# A nanobody against the helical face of Csm2

A glutamate stands on one helix of Csm2, a protein of bacterial type III CRISPR systems, amid small serines and nonpolar side chains. This charged residue lies within the site that a designed nanobody is modelled to cover.

Target sequence: MDKIEFWKDREKKIIDPELFSKKAENFALEIAKDNQQFKGVNKRTQLRKFFDEIVSLNMQAKTSPHGWENILPLVHMVTAKAAYAKGRKLISDNFLNFIKASVNQVEEPCDLDVFNSFFESFIGFYRLHGPNN

Starting nanobody: QVQLVESGGGLVRTGGSLRLSCAASGSVTSTSLMKWYRQAPGLQREWIATILSKEVKAYASSVEGRFTGSRENEETVYLYLNNLEPEDTAVYYCEVWIPFTVTSYWGQGTQVTVSS

Predicted complex (target, then binder):
Amino acid sequence: MDKIEFWKDREKKIIDPELFSKKAENFALEIAKDNQQFKGVNKRTQLRKFFDEIVSLNMQAKTSPHGWENILPLVHMVTAKAAYAKGRKLISDNFLNFIKASVNQVEEPCDLDVFNSFFESFIGFYRLHGPNN
Amino acid sequence: QVQLVESGGGLVRTGGSLRLSCAASGSVTSTSLMKWYRQAPGLQREWIATILSKEVKAYASSVEGRFTGSRENEETVYLYLNNLEPEDTAVYYCEVWIPFTVTSYWGQGTQVTVSS
Repeated sequence: MDKIEFWKDREKKIIDPELFSKKAENFALEIAKDNQQFKGVNKRTQLRKFFDEIVSLNMQAKTSPHGWENILPLVHMVTAKAAYAKGRKLISDNFLNFIKASVNQVEEPCDLDVFNSFFESFIGFYRLHGPNN
Repeated sequence: QVQLVESGGGLVRTGGSLRLSCAASGSVTSTSLMKWYRQAPGLQREWIATILSKEVKAYASSVEGRFTGSRENEETVYLYLNNLEPEDTAVYYCEVWIPFTVTSYWGQGTQVTVSS
């Protein structure tokens, strides 16, 4: 399973132009495939809960500049929530690994911006390619 | 529904500079990607820049170092064109891409003409 990398050049803040299109769609197809093999994992509503949390954390980071130090630990807690969901057989290993790899790339507010936008693109493609639930 | 209006094009001599702007109306958010393209006569539309935020950007190699994008707010982006060459002559287009719905909207374009 290829890891989703946010940055083409992190120092210059340069992203891959296909990150939010081709890569997000390919990931959505992969996650949809896991649902096809195990119907209980990766339901739209389950993945949406993780997306909504990242959106909320990103908004909190933007409205409270002094709060980044308080927000970053909460971003890392999303990994624990994903591990719990995996143990409950609600998400696939591929989705858990995506959450882990993504959270590990978040060190500054701009990383959370990219994570949020990628996740939103993924959700958009998952509505197209994934299950109806 | 999003509508986009580009402006700031014009006639400029080689070595000159222009600032293009793109103003969006409608449902545009901080996660929306604002992109710049150009199309020279008889050629395919060429991607030149993507701007997610004030800090997060991508550029085509053909314009890197000469063109700089910036995002003033969710609805407005600029493209600063520096050291212009006749080969930069094109209609410049703005696109907004909405991640959640995977939907694109396009402006009508603004003409940039670089004279030798």

All structures here are computed, and every statement about binding is a prediction drawn from a modelled interface rather than a measurement. Residues are numbered sequentially along each chain, not by an antibody scheme.

The glutamate is the target's E120. At the start, the binder's T31 in CDR1 and the backbone of its F100 in CDR3 form hydrogen bonds to it. CDR3 also covers the target's F20, I123 and F125, while CDR2 lies over the target's D113, V114 and a loop containing K13 and I15. Each mutant is made from the reference, the best design so far, and compared with it.

## The CDR3 edge and the CDR2 surface

V102Q, in CDR3, is predicted to bind far worse than the starting design. The binder's valine rests against the target's G124 and F125, whereas the mutant has no reliably modelled position. A glycine and a phenylalanine present a largely nonpolar surface, which probably compensates a polar amide poorly for the water it must shed.

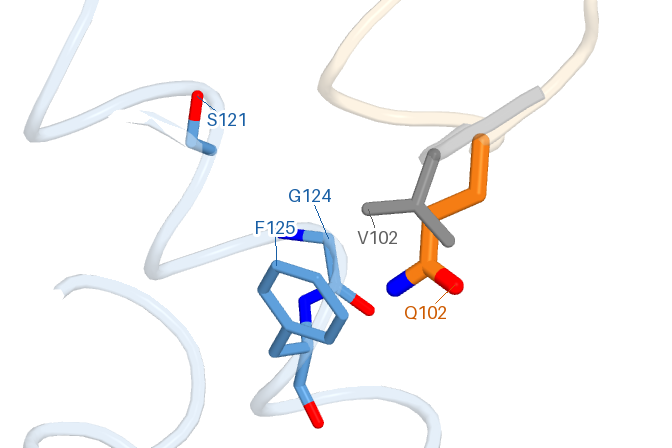
V102Q beside the target's S121, G124 and F125, with the old side chain in gray, the new one in orange and target residues in blue. Only one of the repeated predictions is pictured each time, with dashes for its possible hydrogen bonds; the text counts only contacts that most of the models share.

L52Y with P99L is predicted to weaken binding greatly. In the reference, the binder's L52 in CDR2 lies against the target's D113, V114 and S117, and its P99 in CDR3 meets the target's E120 and S121. Both replacements are bulkier and may crowd the helix, but the mutant's placement is uncertain and the two effects cannot be separated.

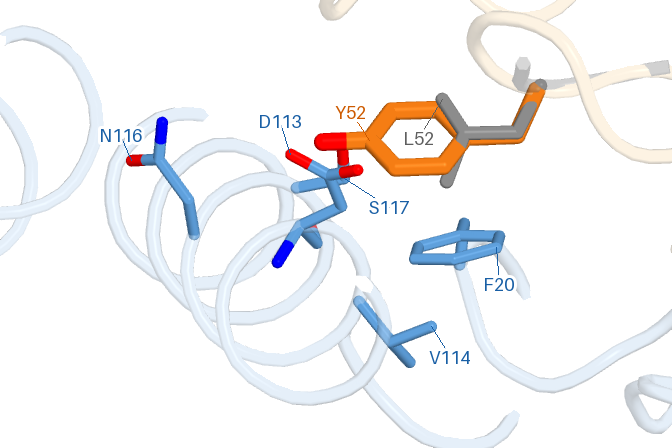
L52Y, laid onto the reference pose, with the target's F20, D113, V114 and S117.

K57R, in CDR2, scores below the reference. The binder's lysine makes backbone-to-backbone hydrogen bonds with the target's K13 and I15, and the mutant cannot be positioned with confidence. Arginine keeps both the charge and the backbone groups, so these contacts do not explain the decline.

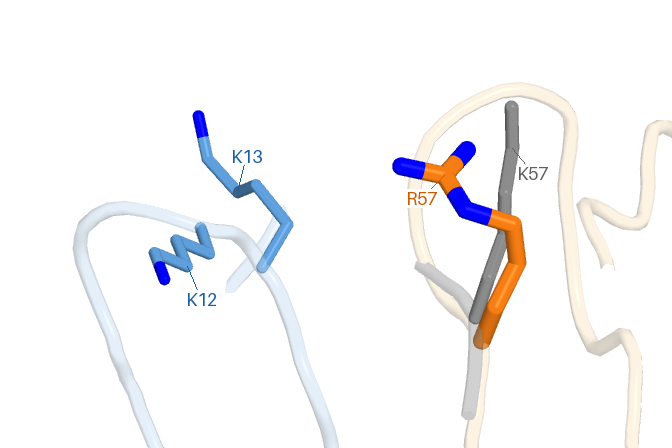
K57R near the target's K12 and K13.

L52S is expected to reduce affinity sharply. The leucine's contacts with the target's D113, V114 and S117 have no dependable counterpart in the mutant model. Serine is short and polar, and probably leaves the target's V114 without a nonpolar partner.

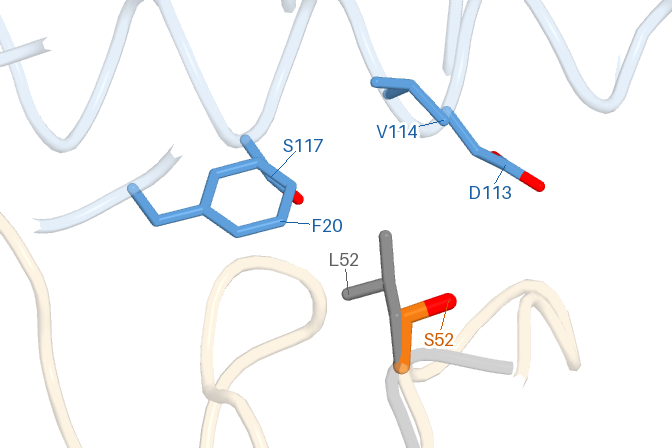
L52S, superimposed on the reference pose, with the target's F20, D113, V114 and S117.

S53A, the next position along CDR2, is predicted to bind more weakly. The binder's serine only grazes the target's D113, yet the alanine mutant has no well-defined placement. A hydroxyl may suit the neighbourhood of this carboxylate better than a methyl group does, although so light a contact is thin evidence.

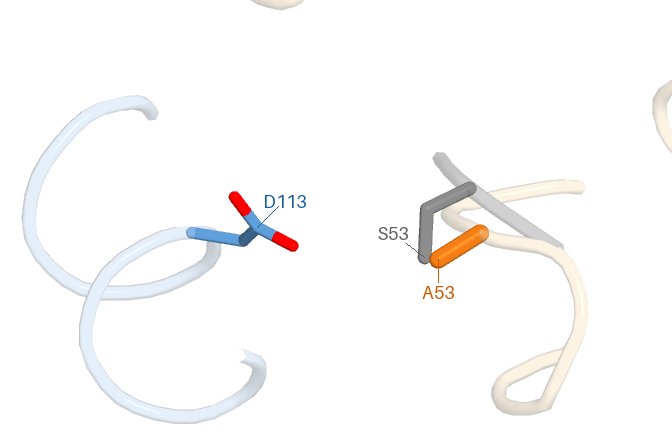
S53A, set on the reference pose, beside the target's D113.

## The CDR3 tip

E55P with F100G is predicted to bind worse. The binder's E55 in CDR2 brushes the target's K13 and C110, while its F100 lies against the target's R48, F51, E120 and I123. Glycine removes that whole ring and proline constrains CDR2. Either could account for the uncertain model that results.

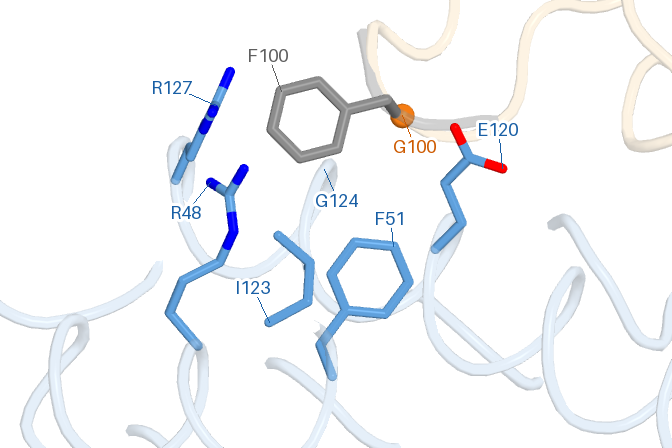
F100G with the target's R48, F51, E120, I123 and R127.

P99G is predicted to strengthen binding. Where the binder's proline presses against the target's E120 and S121, glycine only skims those residues and G124. The gains appear nearby: the binder's W97 now forms a hydrogen bond to the target's S121, and the backbone of its F100 forms one to the target's R127. The binder's T31 loses its close fit against the target's E120 but keeps its hydrogen bond.

Removing the proline ring plausibly gives the loop the room and flexibility to settle against the helix. This mutant becomes the reference, and G99 is carried forward.

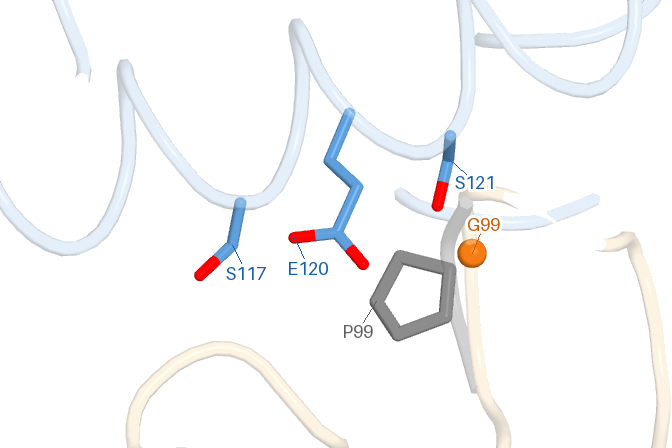
P99G against the target's S117, E120 and S121.

## The CDR2 backbone and its neighbours

K57D with A58P scores far below the new reference. The binder's K57 pairs its backbone with the target's K13 and I15, and its A58 touches the target's I15 and P17. No trustworthy arrangement emerges for the mutant. Aspartate reverses a charge, while proline removes a backbone NH and may distort the pairing, but neither can be blamed individually.

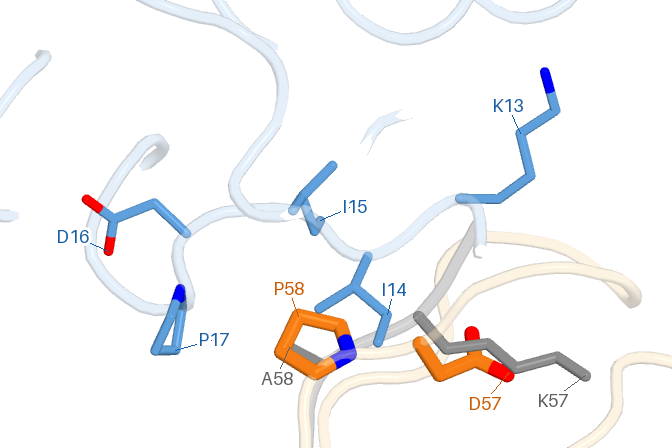
K57D and A58P, laid onto the reference pose, along the target's K13, I14, I15, D16 and P17.

L52N is predicted to bind far more weakly. The leucine now contacts the target's V114 and S117, and the asparagine mutant cannot be placed reliably. Asparagine is close to leucine in size but polar. Together with the serine result, this suggests that the position needs nonpolar character as well as volume.

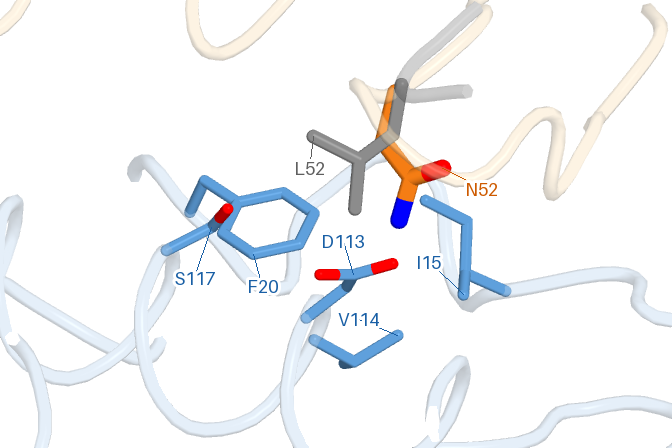
L52N, superimposed on the reference pose, with the target's I15, F20, D113, V114 and S117.

## The CDR3 approach to the helix

G99M is expected to reduce affinity greatly. The binder's glycine sits lightly over the target's E120, S121 and G124, whereas methionine leaves the complex poorly defined. A long side chain probably obstructs the loop's close approach. That reading fits glycine's advantage over proline and is consistent with the earlier double mutant containing leucine here.

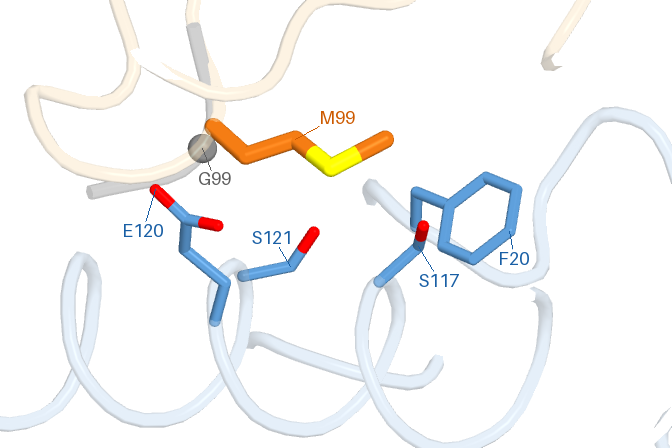
G99M near the target's F20, S117, E120 and S121.

I98P is predicted to bind much worse. The binder's isoleucine has no persistent contact with the target, and the mutant has no dependable placement, so lost contacts offer no explanation. Proline may instead disturb the CDR3 backbone that positions the binder's W97 and F100.

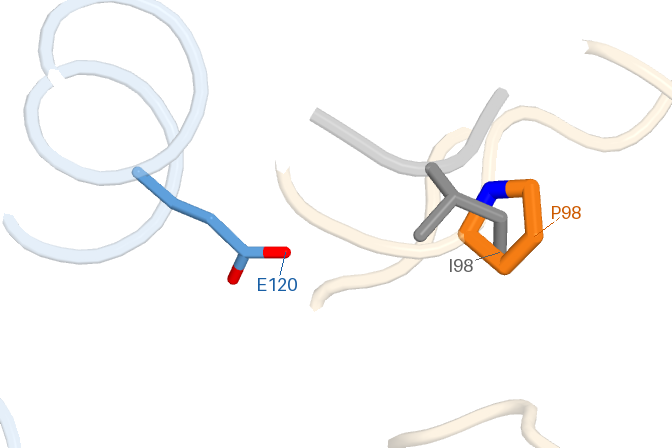
I98P, set on the reference pose, with the target's E120.

## The flanks of the interface

K57W with V102A is predicted to weaken binding severely. The reference has backbone bonds from its K57 to the target's K13 and I15, and contact from its V102 to the target's G124 and F125. None can be confirmed in the mutant. Alanine offers less nonpolar surface and tryptophan adds bulk beside the target's loop, but their shares of the effect are unknown.

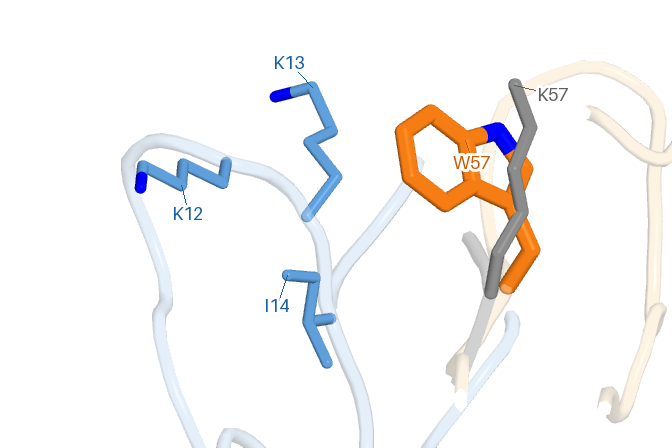
K57W beside the target's K12, K13 and I14.

E55D scores about level with the reference, which is retained. The binder's glutamate makes glancing contact with the target's K12, K13 and C110, and the shorter aspartate reaches only K13. Elsewhere, the binder's L52 gains contact with the target's D113, and its A58 loses contact with the target's P17. With the negative charge preserved, side-chain length seems to matter little at this peripheral position.

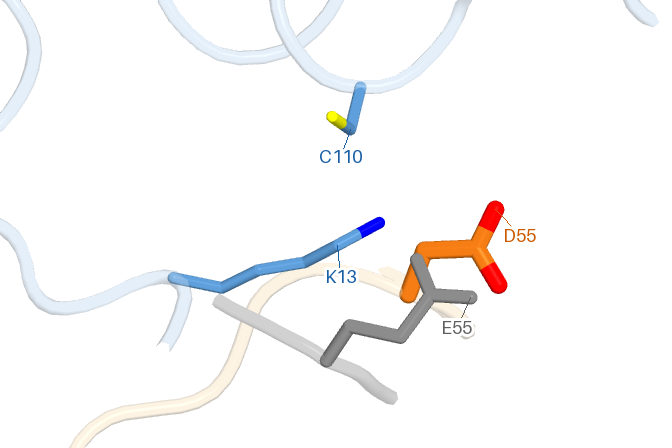
E55D near the target's K13 and C110.

F100S with V102W is predicted to bind far worse. Serine removes the ring that meets the target's R48, F51, E120 and I123, while tryptophan replaces the valine over the target's G124 and F125. The model is too uncertain to show new contacts. Losing the phenylalanine is a plausible cause, so this pair does not establish how tryptophan alone would fare.

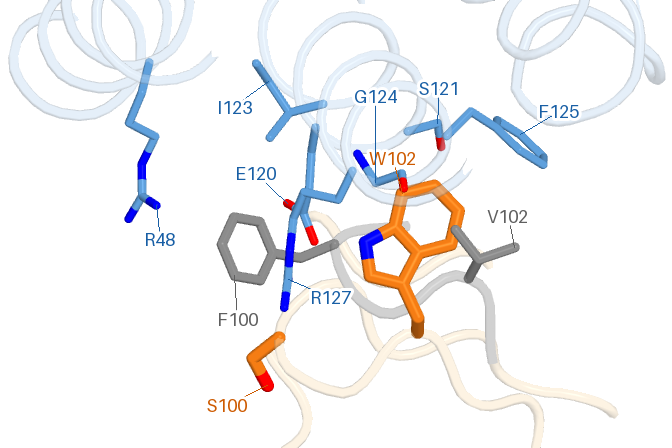
F100S and V102W, laid onto the reference pose, with the target's R48, E120, I123, G124, F125 and R127.

E55H with V102G is expected to reduce affinity substantially. Histidine removes the binder's negative charge near the target's K12 and K13, and glycine leaves no side chain to cover the target's G124 and F125. The lost nonpolar contact may matter more, but the mutations are not separated and the mutant's position is unresolved.

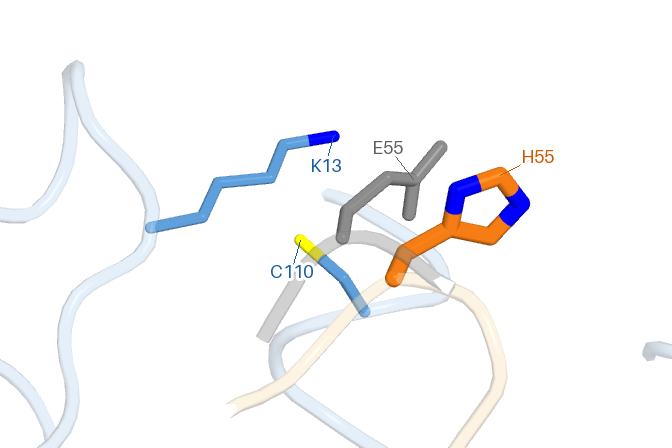
E55H beside the target's K13 and C110.

## CDR1 and the CDR3 edge

T31R with V102Y is predicted to bind far more tightly. The binder's T31 touches the target's S117 and forms a hydrogen bond to its E120. Arginine instead extends across the target's F51, V55, N116, S117 and E120, making a salt bridge with E120 and a backbone hydrogen bond to S117. Its long chain can cover nonpolar surface while its charged tip pairs with the carboxylate. The binder's Y102 keeps the valine's contacts with the target's G124 and F125 and also reaches L128, as suits a broad aromatic ring.

The rest of the interface adjusts. The binder's T29 and S53 gain hydrogen bonds to the target's E120 and D113, respectively, and its L52 gains contact with that same aspartate. The binder's W47 leaves the target's P17, and its K57 loses the backbone bonds to the target's K13 and I15. Neither mutation is tested alone, so the credit belongs to the pair, and both are carried forward.

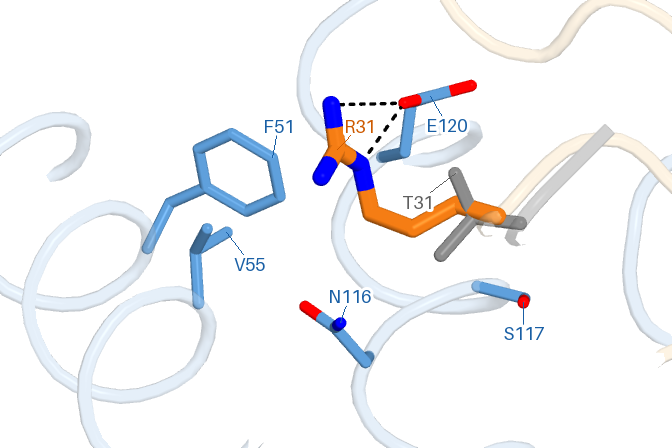
T31R with the target's F51, V55, N116, S117 and E120.

## The whole interface

The best design overall combines T31R, P99G and V102Y. It is predicted to bind far better than the starting nanobody, and its interface is modelled with confidence.

Final nanobody: QVQLVESGGGLVRTGGSLRLSCAASGSVTSRSLMKWYRQAPGLQREWIATILSKEVKAYASSVEGRFTGSRENEETVYLYLNNLEPEDTAVYYCEVWIGFTYTSYWGQGTQVTVSS

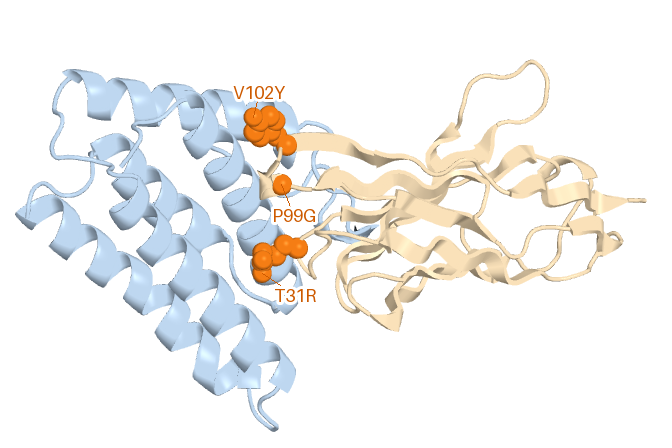
The final complex, with the target in pale blue, the binder in pale orange and the side chains that differ from the start as orange spheres.

The predictions favor a binder that surrounds the target's E120 with polar partners and covers the nonpolar surface on either side. In the final model, that glutamate receives a salt bridge from the binder's R31 and hydrogen bonds from its T29 and the backbone of its G99. Glycine is the preferred residue tried at binder position 99, probably because space there is tight.

Aromatic side chains carry the rest of CDR3. The binder's W97 lies against the target's F20 and F125, its F100 against the target's F51 and I123, and its Y102 over the target's G124, F125 and L128. The support for tyrosine, like that for arginine, comes from the two together. In CDR2, the predictions favor leucine at position 52 against the target's V114 and serine at 53 beside the target's D113, while either acidic residue serves at 55.

On the binder, the models argue against small or amide-bearing polar residues at 52, a long side chain at 99, proline at 98 and glutamine at 102. Replacing K57, stripping the ring from F100 and shrinking position 102 also accompany weaker predicted binding, although most of that evidence comes from paired mutations.